Designing a nanobody against an HPr family phosphocarrier protein

The target is an HPr family phosphocarrier protein from Butyricicoccus.

Target sequence: KKEVPIQMITIEHTVSESVFVHAQVAAELTQKIKPLSSTVRLVKDNASVDANSILSIIGMSIKGGDHISFILSGDSEKQDAKTLSAYLSEKL

Starting nanobody, numbered sequentially along the chain: DVQLVESGGGLVNPGGSLRLSCAASGRTISNNAVGWFRQAPGKEREFVVAITGGGLTLDAVSLEGRFTISRDNAKNTVYLQINSLRPEDTAVYYCASSKDPIFPSSPDDDFIDYWGQGTLVTVSS

The two are predicted to dock like this:
Amino acid sequence: KKEVPIQMITIEHTVSESVFVHAQVAAELTQKIKPLSSTVRLVKDNASVDANSILSIIGMSIKGGDHISFILSGDSEKQDAKTLSAYLSEKL
Amino acid sequence: DVQLVESGGGLVNPGGSLRLSCAASGRTISNNAVGWFRQAPGKEREFVVAITGGGLTLDAVSLEGRFTISRDNAKNTVYLQINSLRPEDTAVYYCASSKDPIFPSSPDDDFIDYWGQGTLVTVSS
Repeated sequence: KKEVPIQMITIEHTVSESVFVHAQVAAELTQKIKPLSSTVRLVKDNASVDANSILSIIGMSIKGGDHISFILSGDSEKQDAKTLSAYLSEKL
Repeated sequence: DVQLVESGGGLVNPGGSLRLSCAASGRTISNNAVGWFRQAPGKEREFVVAITGGGLTLDAVSLEGRFTISRDNAKNTVYLQINSLRPEDTAVYYCASSKDPIFPSSPDDDFIDYWGQGTLVTVSS
């Protein structure tokens, strides 16, 4: 519940019906996020976690059909949002 | 294409309330992010609030929760409720929408595809 007056960009994604985010998927997602310069938070069902934390992502119990959001903030947030959105569309 | 039309602006006393509407035509926007920006005289356009297609709401913290966004998909309309109005809230309020599932808080960003023409809110002193 952090409402910051700084610049940010949001990505909304609906998880593919065949996907369950277990440890391997969470690790791959964090590997994609880690090189981004933006801070990234993952939101599901009013819960917000640091998207660089594999354990936190696993704890969100993300599965097919879930609506999730990413909130990016940083000087490169526009490019980072494009990068992450493309990954989500391809893998999740 | 989508056309966004804002309405509900006007002159209001300090402490009052207004509800602004952003009606979309041409295409349904129920799965799209919609946001409100405002531009006060002599200032740059700034982010107020947004609602994503999935219902996540984002507020500019400096507005102290006085601005509430809601969506009525049956009417293809997004609302902005403004409470406890102050003279510094005087501005033209713009509705904006993105076709992609990406929505920025920056008004200069390429991700915003559609802008309304704006509705003027004036808070008297």

All structures and all gains or losses in binding are computational predictions, and none has been checked by measurement.

The first change is S105V in CDR3, and the prediction is an improvement. Serine uses both its backbone and its hydroxyl to hydrogen-bond with the backbone of M8, in a target loop. Valine keeps the backbone pairing and rests against the target's V4 and M8, so nonpolar contact appears to be worth more here than the hydroxyl.

The binder also shifts, which may contribute. Its N31 and A33 reach the target's H67 and E12, respectively, while its T52 and G54 lose their hydrogen bonds to E12. This variant becomes the baseline, the design on which further changes are made and against which they are judged.

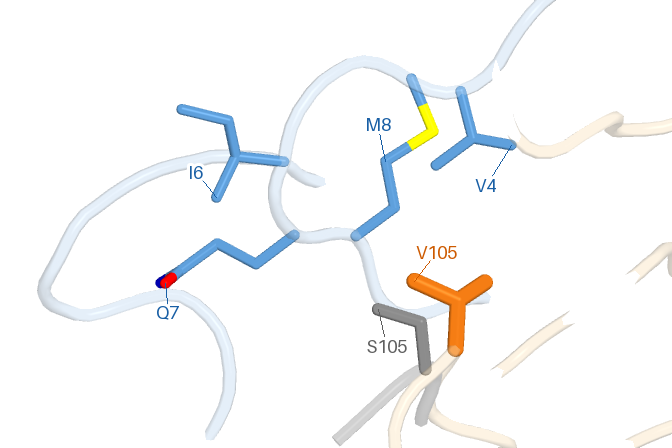
S105V is shown near V4, I6, Q7 and M8, with the old side chain in gray, the new one in orange and target residues in blue. These views use one predicted model apiece and draw its polar contacts as dashes; the text follows the consensus of the predictions, so the two can differ.

Following G55E in CDR2, the complex is predicted to be less stable. Glycine only grazes the target's N46, and glutamate finds no lasting partner. Next door, the binder's G54 loses its backbone hydrogen bonds to the target's N46 and S69, and N31 loses its bond to H67. Glycine may permit a loop shape that positions its neighbor, and the baseline keeps it.

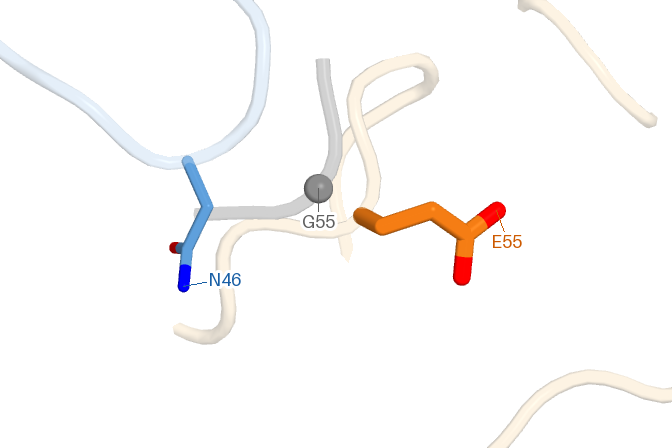
G55E is shown beside the target's N46.

When F103N is applied in CDR3, binding should weaken sharply. The phenylalanine's backbone hydrogen-bonds to T10, on a target strand. Asparagine has the same backbone groups, yet the variant cannot be placed reliably on the target. The ring may help hold the loop in shape, although the contacts do not establish this. F103 stays.

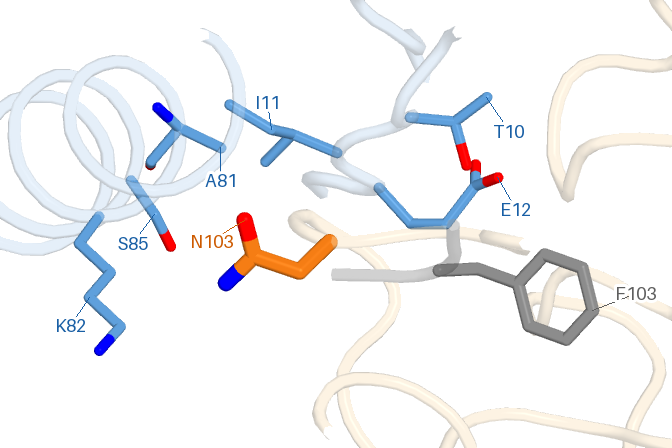
F103N is laid onto the earlier design's pose, near the target's T10, I11, E12, A81, K82 and S85.

Versus the baseline, the P104Q variant is predicted to be the weaker binder. Proline and glutamine at this CDR3 position both touch the target's I9, but with glutamine the binder's A33 loses contact with E12 and its framework residue V61 with E3. Proline restricts the backbone, which plausibly steadies the stretch of CDR3 lying along the target. It is retained.

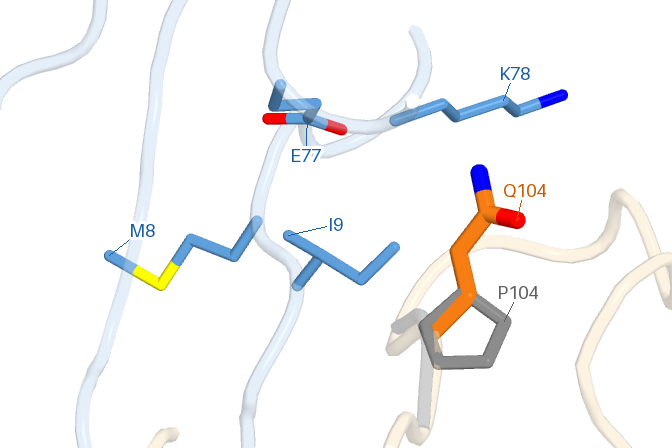
P104Q is shown with the target's M8, I9, E77 and K78.

In the modelled complex, the G54S variant binds more favorably than the baseline. Glycine at this CDR2 position already hydrogen-bonds through its backbone to the target's N46 and S69. Serine preserves those bonds, adds a side-chain bond to S69 and fits against the target's V43. The binder's L56 also gains a backbone bond to N46. A small polar group seems to use the available space without displacing anything, and G54S joins the baseline.

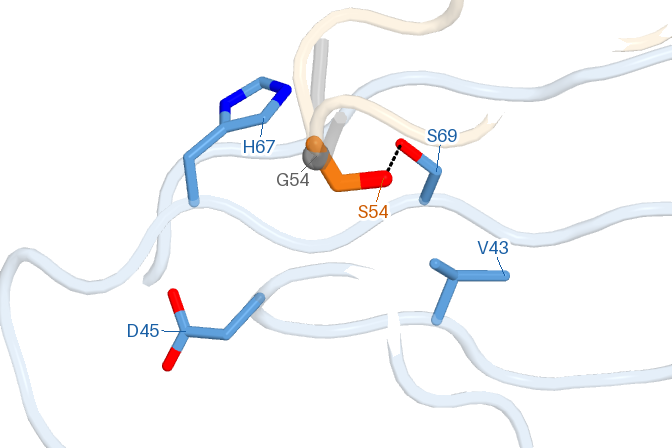
G54S is shown among the target's V43, D45, H67 and S69.

F103Y, in CDR3, gives a much worse predicted binder. Tyrosine keeps the backbone hydrogen bonds that phenylalanine makes to the target's T10. Elsewhere, the binder's V105 gains contact with Q7 and its L58 loses contact with M8, differences too modest to explain the result. Since asparagine also fares badly, the position may need a wholly nonpolar side chain. The baseline keeps phenylalanine.

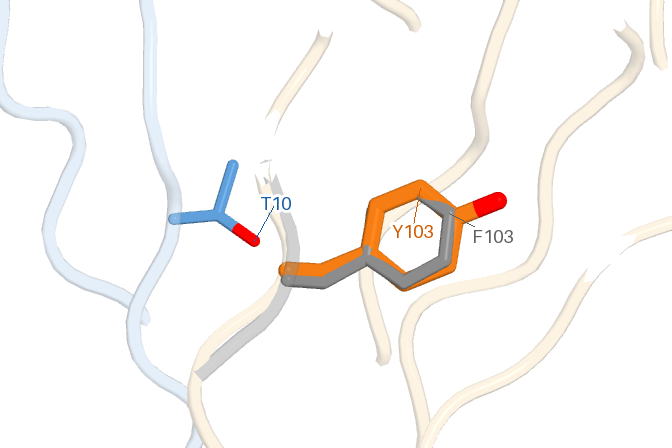
F103Y is shown beside the target's T10.

For S54F in CDR2, the prediction is a large setback. Serine sits close against the target's V43, N46 and S69, whereas the phenylalanine variant has no dependable binding position. A site that accepts glycine and favors serine probably lacks room for a ring, which also cannot replace the hydroxyl's hydrogen bond. S54 remains.

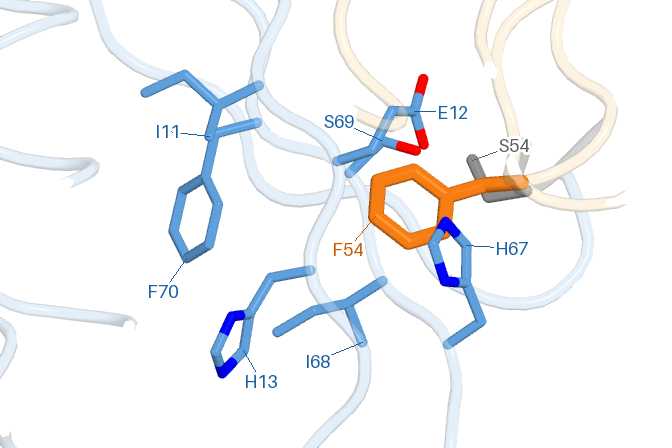
S54F is laid onto the earlier design's pose, near the target's I11, E12, H13, H67, I68, S69 and F70.

Following A33N in CDR1, the computed complex is less stable. Alanine rests against the target's E12, while the larger asparagine only brushes it. The binder's T52 and S54 gain hydrogen bonds to E12, but its G53 loses one, and its N31 lets go of the target's H67. The extra bulk seems to disturb the fit around E12, so alanine is kept.

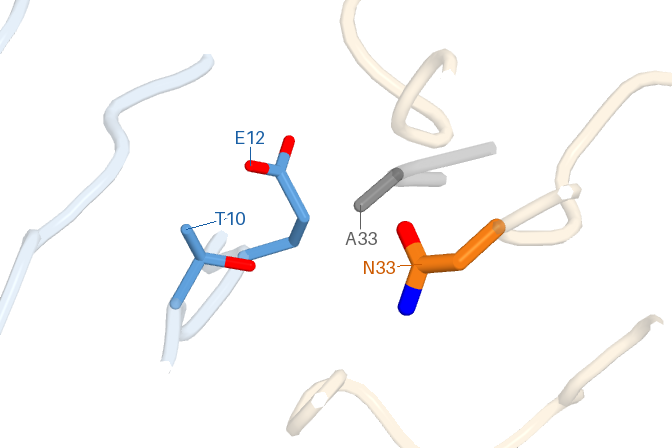
A33N is shown with the target's T10 and E12.

When P101E is applied in CDR3, the hold on the target is expected to weaken greatly. Proline lies against the target's E12 and pairs with its backbone. With glutamate, the prediction settles on no trustworthy arrangement. A long, negatively charged side chain beside another glutamate could cause both crowding and repulsion. This change is dropped.

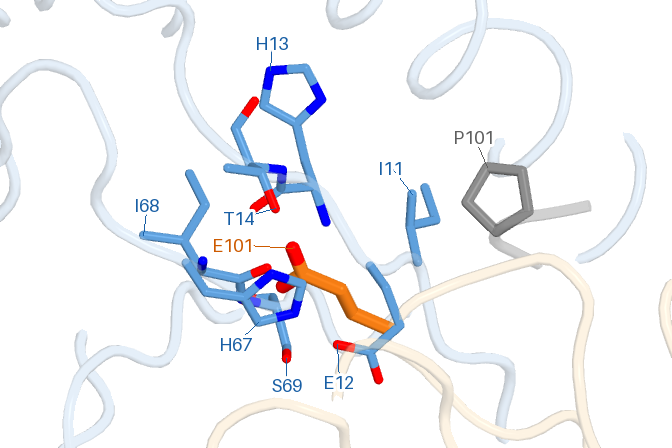
P101E is laid onto the earlier design's pose, near the target's I11, E12, H13, T14, H67, I68 and S69.

Versus the baseline, the T52N variant is predicted to be a far weaker binder. This CDR2 threonine has only glancing contact with the target's T10, E12 and S69, yet asparagine leaves the binder's placement uncertain. Such light contacts do not explain the loss, though threonine's branched shape may support the loop. T52 stays.

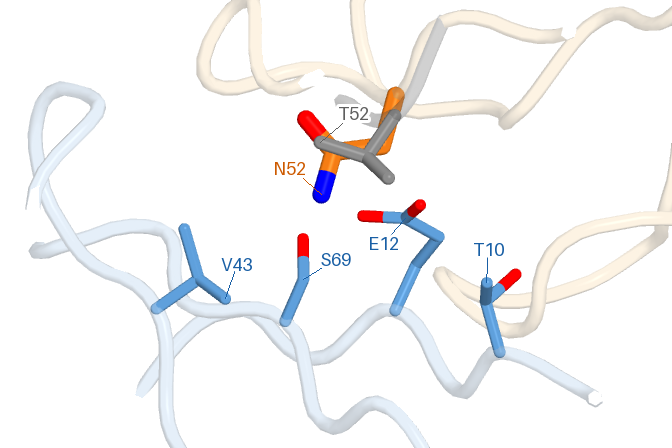
T52N is laid onto the earlier design's pose, near the target's T10, E12, V43 and S69.

In the modelled complex, the A33Y variant binds much less favorably than the baseline. Tyrosine reaches from CDR1 to the target's T10 as well as E12, which alanine already touches. As with asparagine, the binder's T52 and S54 bond to E12 while its N31 loses H67. This time S54 also leaves the target's V43. Both replacements suggest that a larger residue here unseats its neighbors, and alanine again remains.

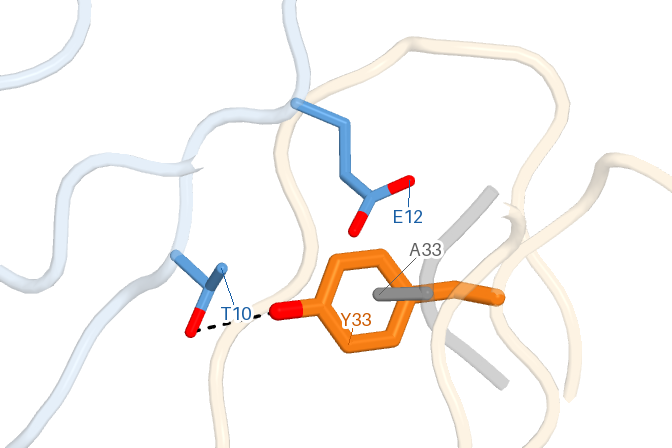
A33Y is shown with the target's T10 and E12.

P104F, in CDR3, yields a worse predicted binder. Where proline touches the target's I9, phenylalanine spreads across Q7, M8, I9, E77 and K78. However, the binder loses a backbone hydrogen bond from F103 to T10, another from L56 to N46, and the contact of A33 with E12. Taken with the glutamine result, this suggests that proline's rigidity matters more than a broader contact surface. P104 is kept.

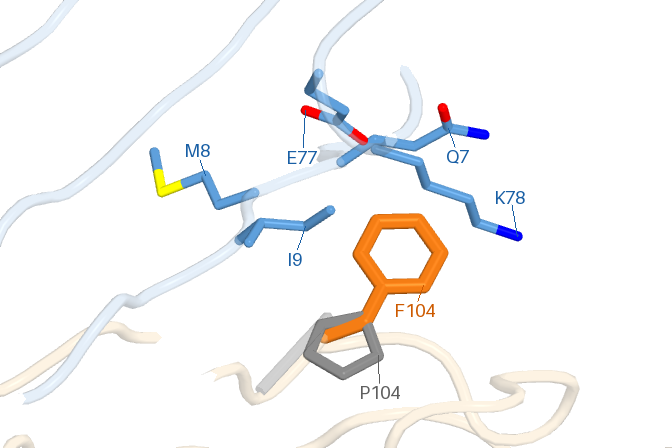
P104F is shown against the target's Q7, M8, I9, E77 and K78.

For D59S in CDR2, the computed outcome is a large setback. Aspartate has no persistent contact with the target. Serine pairs with the backbone of the target's T10, but it does so with the binder docked in a different way, so the bond is not a simple addition to the existing interface. Aspartate may support the baseline's arrangement indirectly, and it stays.

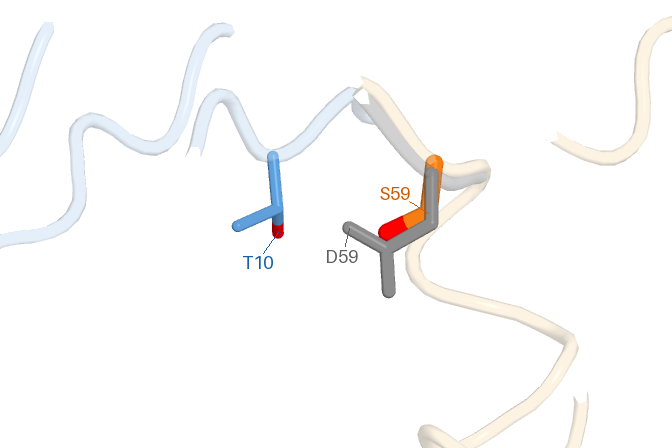
D59S is shown near the target's T10, with the old binder laid onto the new pose.

Following I102Y in CDR3, the complex is predicted to be far less stable. Isoleucine nestles between the target's strand residue I9 and its helix residues A81, K82 and S85. With tyrosine, no convincing docked structure emerges. The likely reason is that this space suits a compact aliphatic group and cannot take a long ring with a polar tip. I102 is retained.

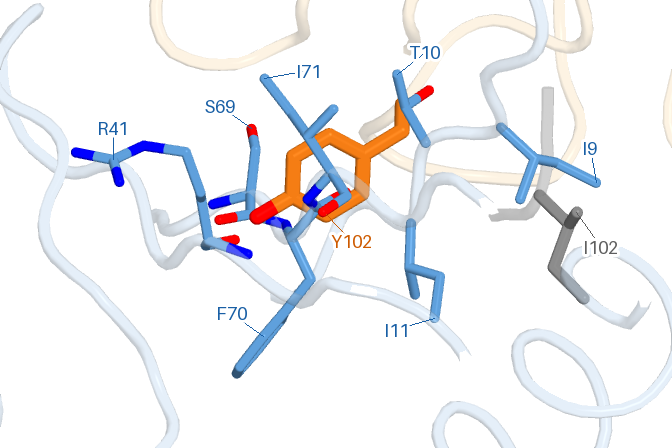
I102Y is laid onto the earlier design's pose, near the target's I9, T10, I11, R41, S69, F70 and I71.

When P101G is applied in CDR3, binding should strengthen. Glycine keeps the backbone pairing with the target's E12 and gives up proline's side-chain contact with it. The binder's L56 also loses its bond to N46, and its I102 loses contact with K82, so added contacts do not explain the gain. Glycine may relieve crowding or strain beside E12, which would also fit the poor result for glutamate. P101G enters the baseline.

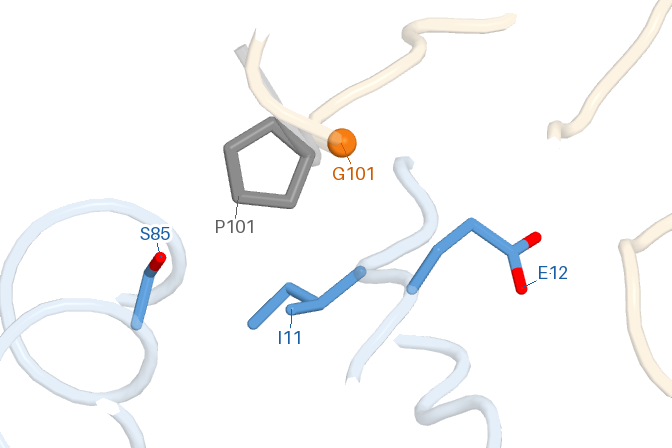
P101G is shown with the target's I11, E12 and S85.

Versus the baseline, the L58I variant is predicted to bind about equally well. Leucine and isoleucine at this CDR2 position both lie against the target's M8. They are alike in size and nonpolar character, and the methionine seems indifferent to where they branch. With no clear gain, the baseline keeps leucine.

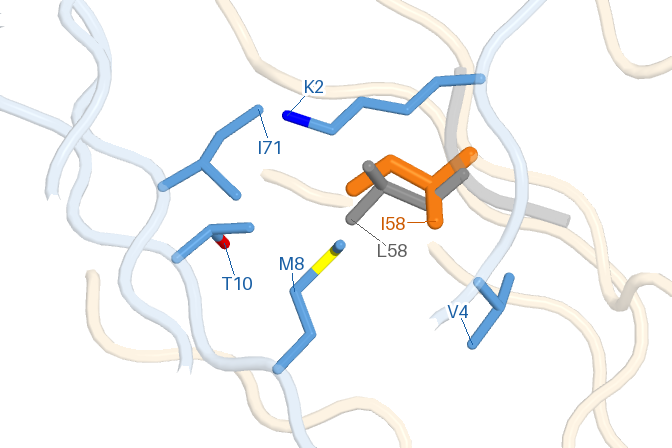
L58I is shown near the target's K2, V4, M8, T10 and I71.

In the modelled complex, the G53N variant binds much less favorably than the baseline. This CDR2 glycine hydrogen-bonds through its backbone to the target's E12. Asparagine touches E12 but loses that bond. The binder's T52 gains contact with E12, while its N31 parts from H67 and its S54 from V43. A side chain here probably obstructs the close approach of the backbone, and glycine is kept.

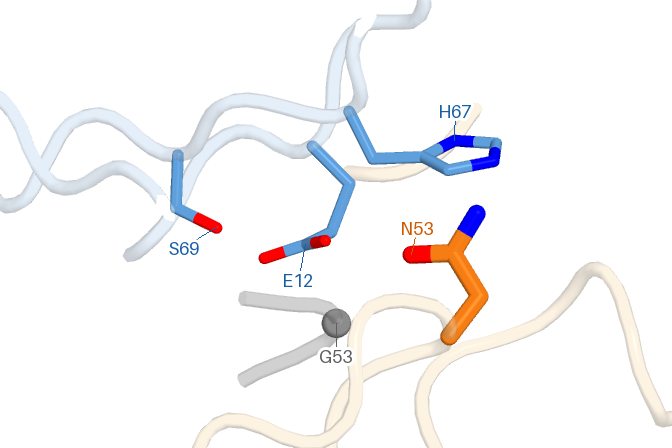
G53N is shown with the target's E12, H67 and S69.

L58Q, in CDR2, makes a worse predicted binder. Glutamine still touches the target's M8, and the binder gains contacts from A33 to E12, T52 to T10 and S106 to K78. However, its F103 loses a backbone hydrogen bond to T10. Given that isoleucine is tolerated, the likely lesson is that M8 prefers a nonpolar partner. Leucine stays.

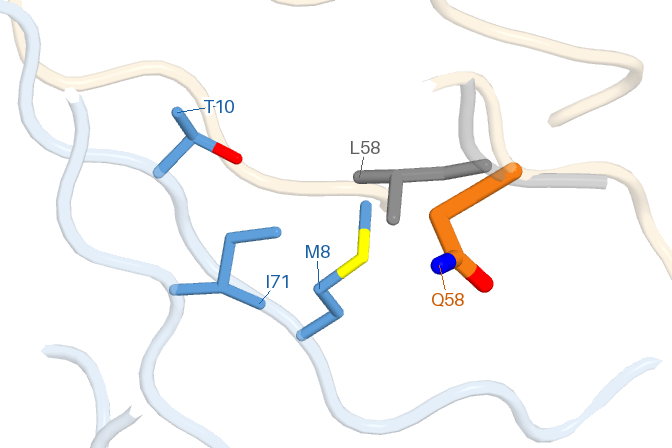
L58Q is shown near the target's M8, T10 and I71.

The best design overall carries S105V, G54S and P101G. It is predicted to bind far better than the starting nanobody, and its interface is modelled with confidence.

Final sequence: DVQLVESGGGLVNPGGSLRLSCAASGRTISNNAVGWFRQAPGKEREFVVAITGSGLTLDAVSLEGRFTISRDNAKNTVYLQINSLRPEDTAVYYCASSKDGIFPVSPDDDFIDYWGQGTLVTVSS

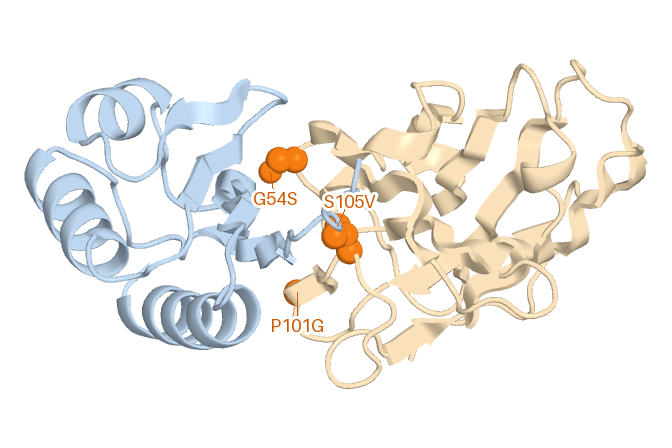
The whole final complex is shown with the target in pale blue, the binder in pale orange and the side chains that differ from the start as orange spheres.

For this target, the predictions favor a CDR3 that pairs its backbone with the target's M8, T10 and E12, through binder positions 105, 103 and 101. Along that stretch they favor glycine at 101, a compact nonpolar isoleucine at 102, phenylalanine at 103, a rigid proline at 104 and a nonpolar valine at 105. In the final model, the binder's F111 also covers the target's I9, K78 and K82, and its D108 forms a salt bridge with K78, though neither position is tested by substitution.

In CDR1 and CDR2, the predictions favor small residues: alanine at 33 and glycine at 53 beside the target's E12, and serine at 54 to hydrogen-bond with S69. These accompany contact between the binder's N31 and the target's H67. The binder's L56 lies against the target's V43 and I71, and either leucine or isoleucine at 58 suits M8. The binder's T52, G55 and D59 appear worth preserving despite little direct contact.

The predictions disfavor added bulk at binder positions 33, 53, 54 and 102, negative charge at 55 and 101, polar groups at 58 and 103, and replacement of proline at 104. Extra contacts are not expected to help when they come at the cost of the backbone hydrogen bonds that align the binder with the target.